# Fitting a nanobody to a Xanthomonas adhesin domain

A lone aspartate stands out among the mostly small or nonpolar residues of our site, on an adhesin domain-containing protein from Xanthomonas. Our binder is a nanobody, and residues are numbered sequentially along each chain.

Target: MTGLASRGSIAAESVSGSITLDVPRTVSAALQVDVFSGEIRSVAGQVKRPEYGPGKHLKARLGAGKGNVRLESHSGSVRVDYTN

Starting binder: EVQLVESGGGLVKPGGSLRLSCAASGFTISDYAMAWFRQAPGKEREFVSAIFTGGIRLYARSVKGRFTISRDNAKNSLYLQMNSLRAEDTAVYYCAAGDRWIISLSPASYDYWGQGTLVTVSS

Structure prediction before any mutation:
Amino acid sequence: MTGLASRGSIAAESVSGSITLDVPRTVSAALQVDVFSGEIRSVAGQVKRPEYGPGKHLKARLGAGKGNVRLESHSGSVRVDYTN
Amino acid sequence: EVQLVESGGGLVKPGGSLRLSCAASGFTISDYAMAWFRQAPGKEREFVSAIFTGGIRLYARSVKGRFTISRDNAKNSLYLQMNSLRAEDTAVYYCAAGDRWIISLSPASYDYWGQGTLVTVSS
């Protein structure tokens, strides 16, 4: 079993440093990544700049989108890859 | 009482491998967000890796591709397989547990900590 529970939520927060999120291809989650002063690279979804305020954000639906994954970074970059 | 006990640290040459273990007691690790942090002399604790429900794993960029986090719910244990070790990986490694629904890369957000296990990478 490699999917998130349908009601599960995961939040992660980075103050500094760059991170990679490895997501199993079988995961079912809505992904949200917000970065204040770093970059976002992702195999899923499109990175957007907000109309108001600084930073970048990414929203992506992985699988059926049943869980939630939120990642926030202030000064580091975030990379989202599939596992293997 | 909640306890986390790390083991598996030691002295290893650059390019070598170690496997760290963290045995949990007093709680079920599948009910928590589990993470590894490390602290080198003179530095703050820094995030290494975390494992979430559904098999989602998080890695610091400096260890991605070299380290693998895993857990064994039957043994109530968390692991860190460290390959291709470098001198900059020298640190005390800590196991931590926090709220399964909120995972922070900051040490301040984790409620339970082990005492650490020393990893030294040196010729």

Every structure and binding outcome here is computed, not measured. Each step mutates the best binder so far, the baseline.

## Step 1: Leu105Thr

Problem: The starting binder cannot be placed reliably, so the partners of Leu105, in CDR3, are unknown. Does Leu105Thr strengthen predicted binding?

Solution: Yes, and we keep it. Thr105 rests against target Val15; a smaller, polar side chain may help the loop settle.

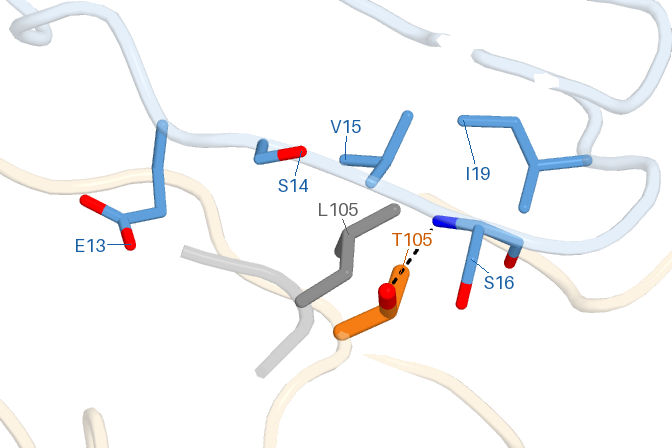
Leu105Thr, old side chain gray and new orange, with target Glu13, Ser14 and Val15 in blue. Throughout, dashed lines are the polar contacts of just the one model drawn; only those that persist from model to model count as bonds in the text.

## Step 2: Gly54Trp + Gly55Trp + Ile56Asn + Leu58Ile

Problem: In CDR2, both glycines graze target Pro24, while Ile56 and Leu58 share target Leu21. Would these mutations raise or lower binding?

Solution: Lower it sharply, the prediction says. No reliable pose remains, perhaps through crowding or lost hydrophobic contact.

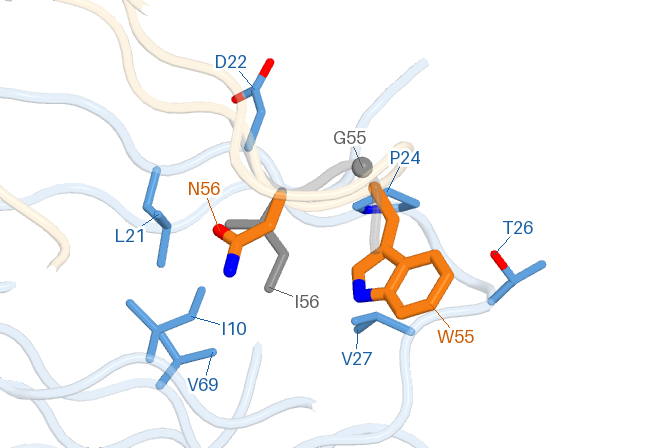
Ile56Asn + Gly55Trp overlaid on the earlier pose, near target Leu21, Pro24 and Val27.

## Step 3: Ile102Thr

Problem: Ile102, in CDR3, brushes target Ile10 and Ala11. Can you tell whether threonine gives the target a stronger partner?

Solution: An equivalent one is predicted, so the baseline stands. Thr102 still brushes Ala11, suggesting that isoleucine's bulk adds little.

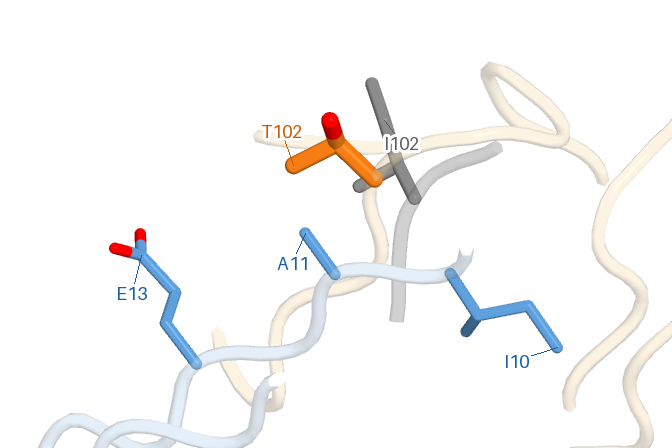
Ile102Thr beside target Ile10, Ala11 and Glu13.

## Step 4: Leu58Phe + Ile103Asp

Problem: Leu58 lies against target Ile19 and Leu21; Ile103, in CDR3, skims a patch including target Ile10, Glu13 and Leu71. These mutations would impair recognition: true?

Solution: True, and severely, as modelled. The binder loses its defined placement. Aspartate may suit neither the nonpolar neighbors nor Glu13, though phenylalanine could share the blame.

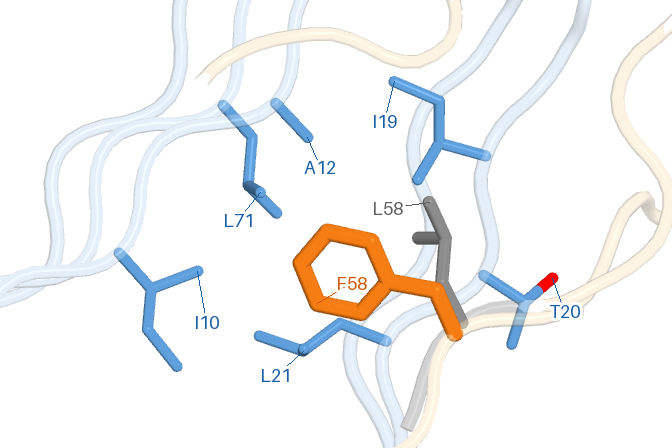
Leu58Phe among target Ile19, Leu21 and Leu71.

## Step 5: Trp101Tyr + Ile103Arg

Problem: In CDR3, Trp101 leans on target Arg7 and Gly8, and Ile103 skims its largely nonpolar patch. What happens to affinity when both change?

Solution: Predicted affinity falls steeply, with no trustworthy pose. Arginine may be too long and charged here, but its effect is not isolated.

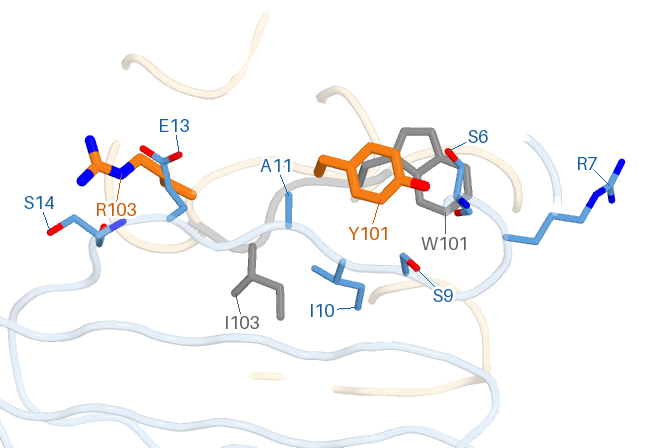
Trp101Tyr + Ile103Arg overlaid on the earlier pose, near target Arg7, Ile10 and Glu13.

## Step 6: Ile103Leu + Ser109Asn

Problem: Ile103 lightly meets target Ala11 and Glu13; Ser109, also in CDR3, has no regular partner. Does this pair bring stronger binding?

Solution: No, predicted binding weakens. Leu103 makes backbone hydrogen bonds with target Ala11 and Glu13 and contacts Ala12, while Asn109 grazes Glu13. Binder Trp101 loses target Arg7, but the contacts do not clearly explain the decline.

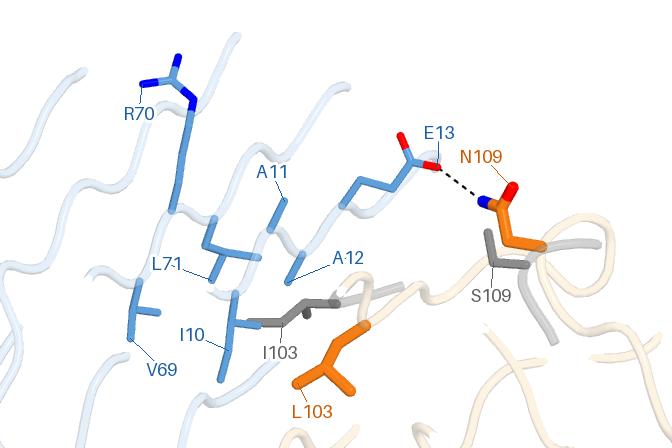
Ile103Leu + Ser109Asn with target Ala11, Ala12 and Glu13.

## Step 7: Thr53Ile + Trp101Val

Problem: Thr53, in CDR2, lacks a lasting contact, while Trp101 covers target Arg7 and Gly8. Should we expect binding to rise or fall?

Solution: Probably neither, and the baseline stays. Ile53 remains unengaged, and Val101 forms a backbone hydrogen bond with target Ala11. The large ring seems dispensable.

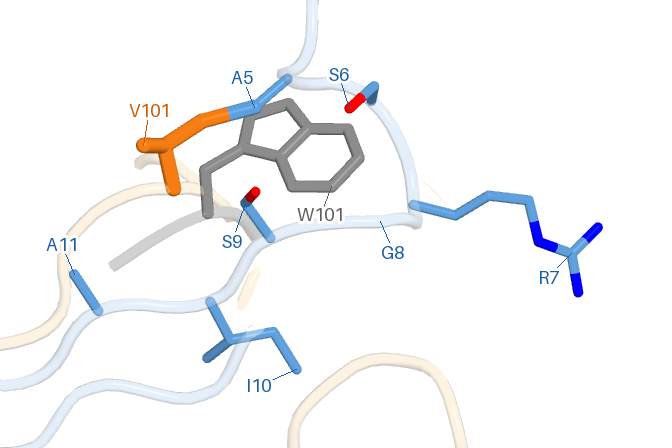
Trp101Val near target Arg7, Gly8 and Ala11.

## Step 8: Arg57Ile

Problem: Arg57, in CDR2, hydrogen-bonds backbone to backbone with target Asp22. Can you work out whether isoleucine makes a stronger partner?

Solution: The prediction is an equivalent one, so arginine stays. The bond survives, and backbone pairing presumably matters more here than charge.

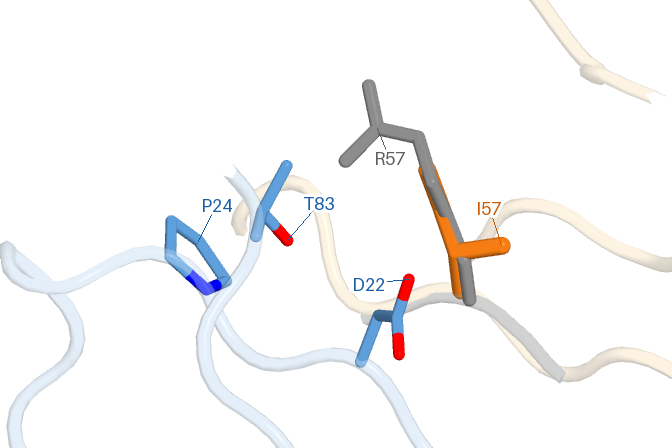
Arg57Ile beside target Asp22 and Pro24.

## Step 9: Arg100Tyr + Ile103Tyr

Problem: In CDR3, Arg100 just reaches target Ser9, and Ile103 skims the patch around target Ile10. Two tyrosines would impair recognition: true?

Solution: True; modelled recognition suffers badly, leaving no dependable pose. Position 103 may lack room for a ring, although Arg100Tyr could contribute.

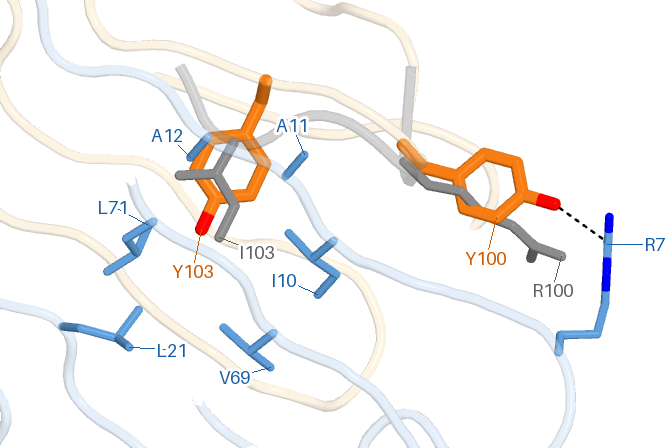
Arg100Tyr + Ile103Tyr with target Arg7, Ile10 and Leu71.

## Step 10: Thr53Glu + Ile102Thr + Ser106Asn + Asp111Asn

Problem: Ile102 brushes target Ile10 and Ala11; Thr53 and the CDR3 residues Ser106 and Asp111 have no stable partners. How does affinity respond?

Solution: Computed affinity rises, and all four mutations carry forward. Glu53 lies against target Leu4 and hydrogen-bonds to the backbone of target Ala5. Thr102 grazes target Ser9 and Ala11, Asn106 grazes target Glu13, and Asn111 stays free. The Glu53 foothold is a plausible but unisolated cause.

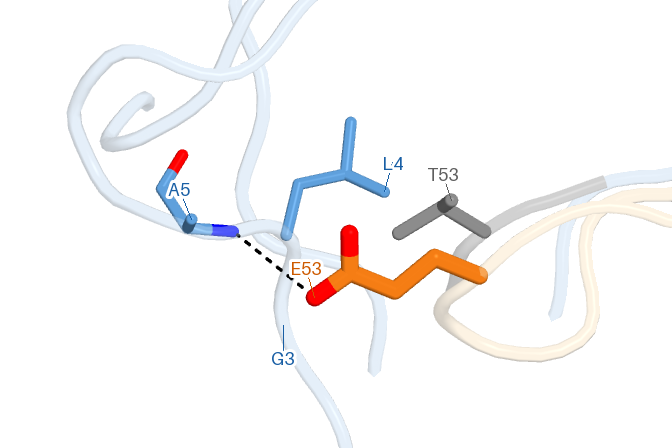
Thr53Glu beside target Gly3, Leu4 and Ala5.

## Step 11: Leu58Trp

Problem: Leu58 sits against target Ile19 and Leu21. Does tryptophan produce stronger binding?

Solution: No, modelled binding weakens. Trp58 keeps both partners and adds target Ala12 and Leu71. More contact need not mean better fit: the ring may strain the neighboring backbone pairing.

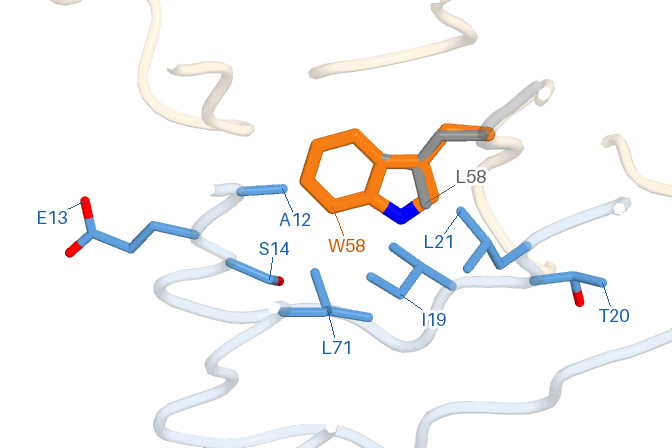
Leu58Trp among target Ala12, Ile19, Leu21 and Leu71.

## Step 12: Gly54Ile + Ile56Asn

Problem: Gly54 skirts target Leu4, Pro24 and Val27, while Ile56 presses on target Leu21 and Val27. Would this pair raise or lower binding?

Solution: Most likely lower it greatly, with no convincing pose predicted. Ile56Asn also appeared in step 2, which casts suspicion on putting an amide against this hydrophobic surface.

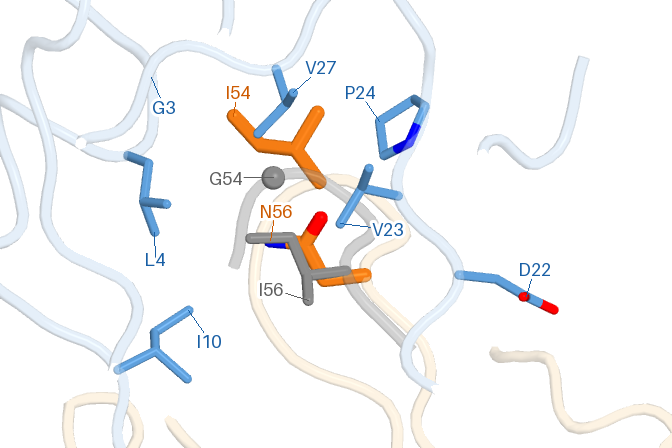
Gly54Ile + Ile56Asn near target Leu4, Pro24 and Val27.

## Step 13: Glu53Tyr + Arg57Tyr

Problem: Glu53 holds target Leu4 and Ala5, and Arg57 pairs with target Asp22. Can you judge whether tyrosines make a stronger partner?

Solution: A far weaker one is predicted, and its placement is uncertain. Both positions tolerated isoleucine, so aromatic bulk at either may be the trouble.

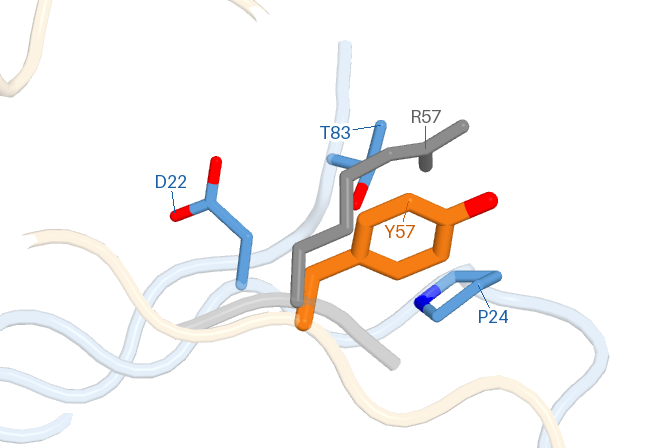
Arg57Tyr overlaid on the earlier pose, near target Asp22 and Pro24.

## Step 14: Gly54Arg

Problem: Gly54 makes only glancing contact with target Leu4, Pro24 and Val27. Arginine would impair recognition: true?

Solution: Not true; predicted recognition holds steady, and we retain glycine. Arg54 hydrogen-bonds to the backbones of target Ser28 and Lys66, and binder Thr105 gains a bond to target Ser14. The cost of immobilizing arginine may cancel these gains.

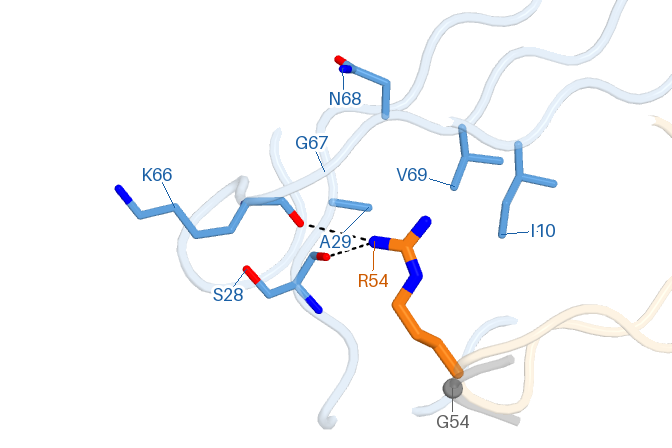
Gly54Arg with target Ser28 and Lys66.

## Step 15: Tyr110Met

Problem: Tyr110, in CDR3, has no persistent target contact. What happens to affinity with methionine there?

Solution: Predicted affinity rises greatly, giving a new baseline. Met110 has no partner either, while binder Ile56 trades target Val27 for Val23. Direct contacts do not explain the gain; CDR3 may adopt a better shape.

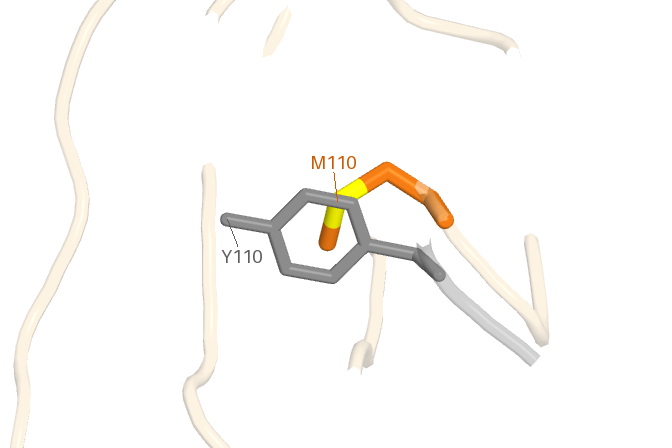
Tyr110Met, with no target residue close enough to draw.

## Step 16: Arg100Gly + Asn106Ser

Problem: In this baseline, neither CDR3 residue consistently meets the target. Does shrinking both bring stronger binding?

Solution: Yes, stronger binding is predicted, and we keep both. Gly100 stays free, and the restored Ser106 brushes target Val15. Binder Trp101 gains target Ile10, Ile56 returns from target Val23 to Val27, and Ile103 loses target Ala12. The loops may be settling more comfortably.

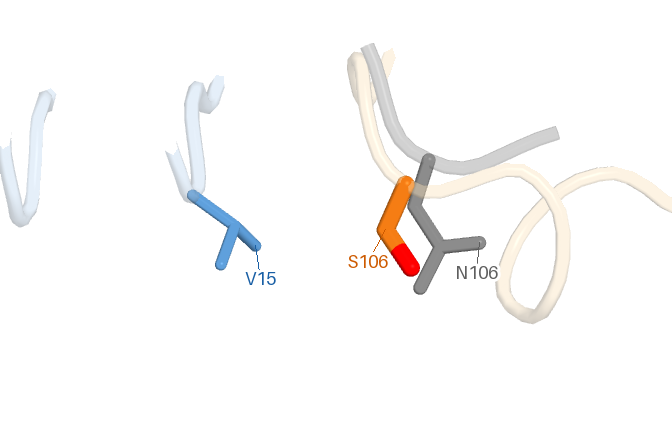
Asn106Ser beside target Val15.

## Step 17: Gly54Ile + Tyr59His + Ser104Asn + Thr105Lys

Problem: In CDR2, Gly54 skirts target loops and Tyr59 holds target Thr20 and Asp22. In CDR3, Ser104 grazes target Glu13, and Thr105 grips target Glu13 through Val15. Would these mutations raise or lower binding?

Solution: Lower it greatly, by prediction, and the pose shifts. Ile54 meets target Val69, His59 hydrogen-bonds with target Thr20 and Asp22, and Asn104 takes over target Glu13 through Val15, leaving Lys105 unengaged. CDR3 appears to slip by one residue, though no single mutation can be blamed.

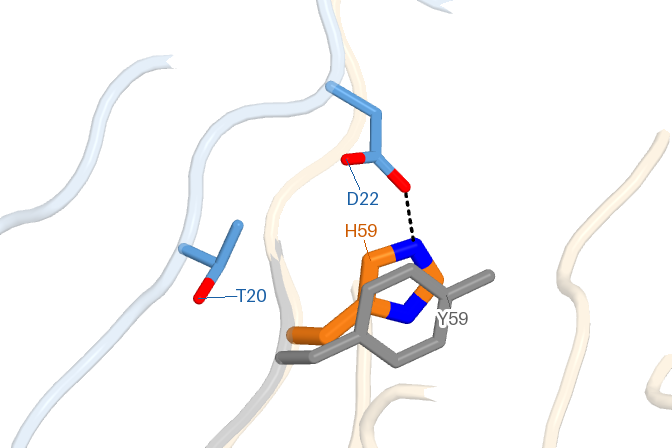
Tyr59His beside target Thr20 and Asp22.

## What this target wants

The best design comes from step 16, with far better predicted binding than the start. It carries Thr53Glu + Arg100Gly + Ile102Thr + Leu105Thr + Tyr110Met + Asp111Asn.

Final binder: EVQLVESGGGLVKPGGSLRLSCAASGFTISDYAMAWFRQAPGKEREFVSAIFEGGIRLYARSVKGRFTISRDNAKNSLYLQMNSLRAEDTAVYYCAAGDGWTISTSPASMNYWGQGTLVTVSS

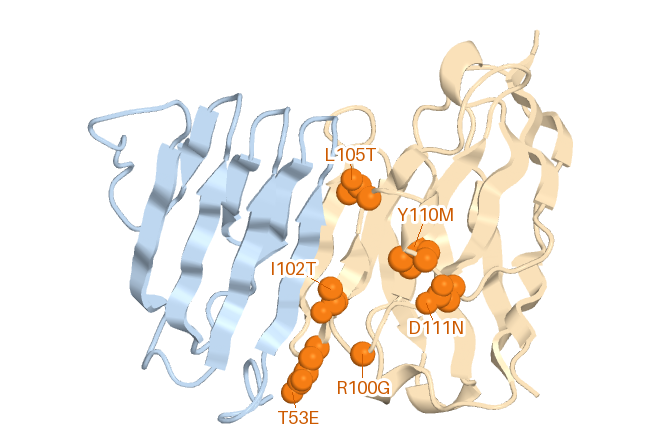
The final complex, target pale blue and binder pale orange, with side chains changed from the start as orange spheres.

The predictions favor backbone pairing along two target strands. Binder Arg57, Tyr59 and framework Arg61 pair with target Asp22, Thr20 and the adjoining Ser18, while framework Lys64 forms a salt bridge with Asp22, our lone aspartate. Binder Trp101, Ile103 and Thr105 pair along target Ala11 and Glu13.

For side chains, they favor medium-sized aliphatic residues at binder positions 56 and 58, together covering target Ile10, Ile19, Leu21 and Val27. They also favor isoleucine at 103, small polar threonine at 105, methionine over tyrosine at 110, and possibly glutamate at 53. Positions 57, 101 and 102 tolerate some smaller residues.

They disfavor tryptophan at 58 and, judging only from combined mutations, asparagine at 56, tyrosines at 53 and 57, and every replacement tried at 103. Extra contacts alone do not ensure better predicted binding.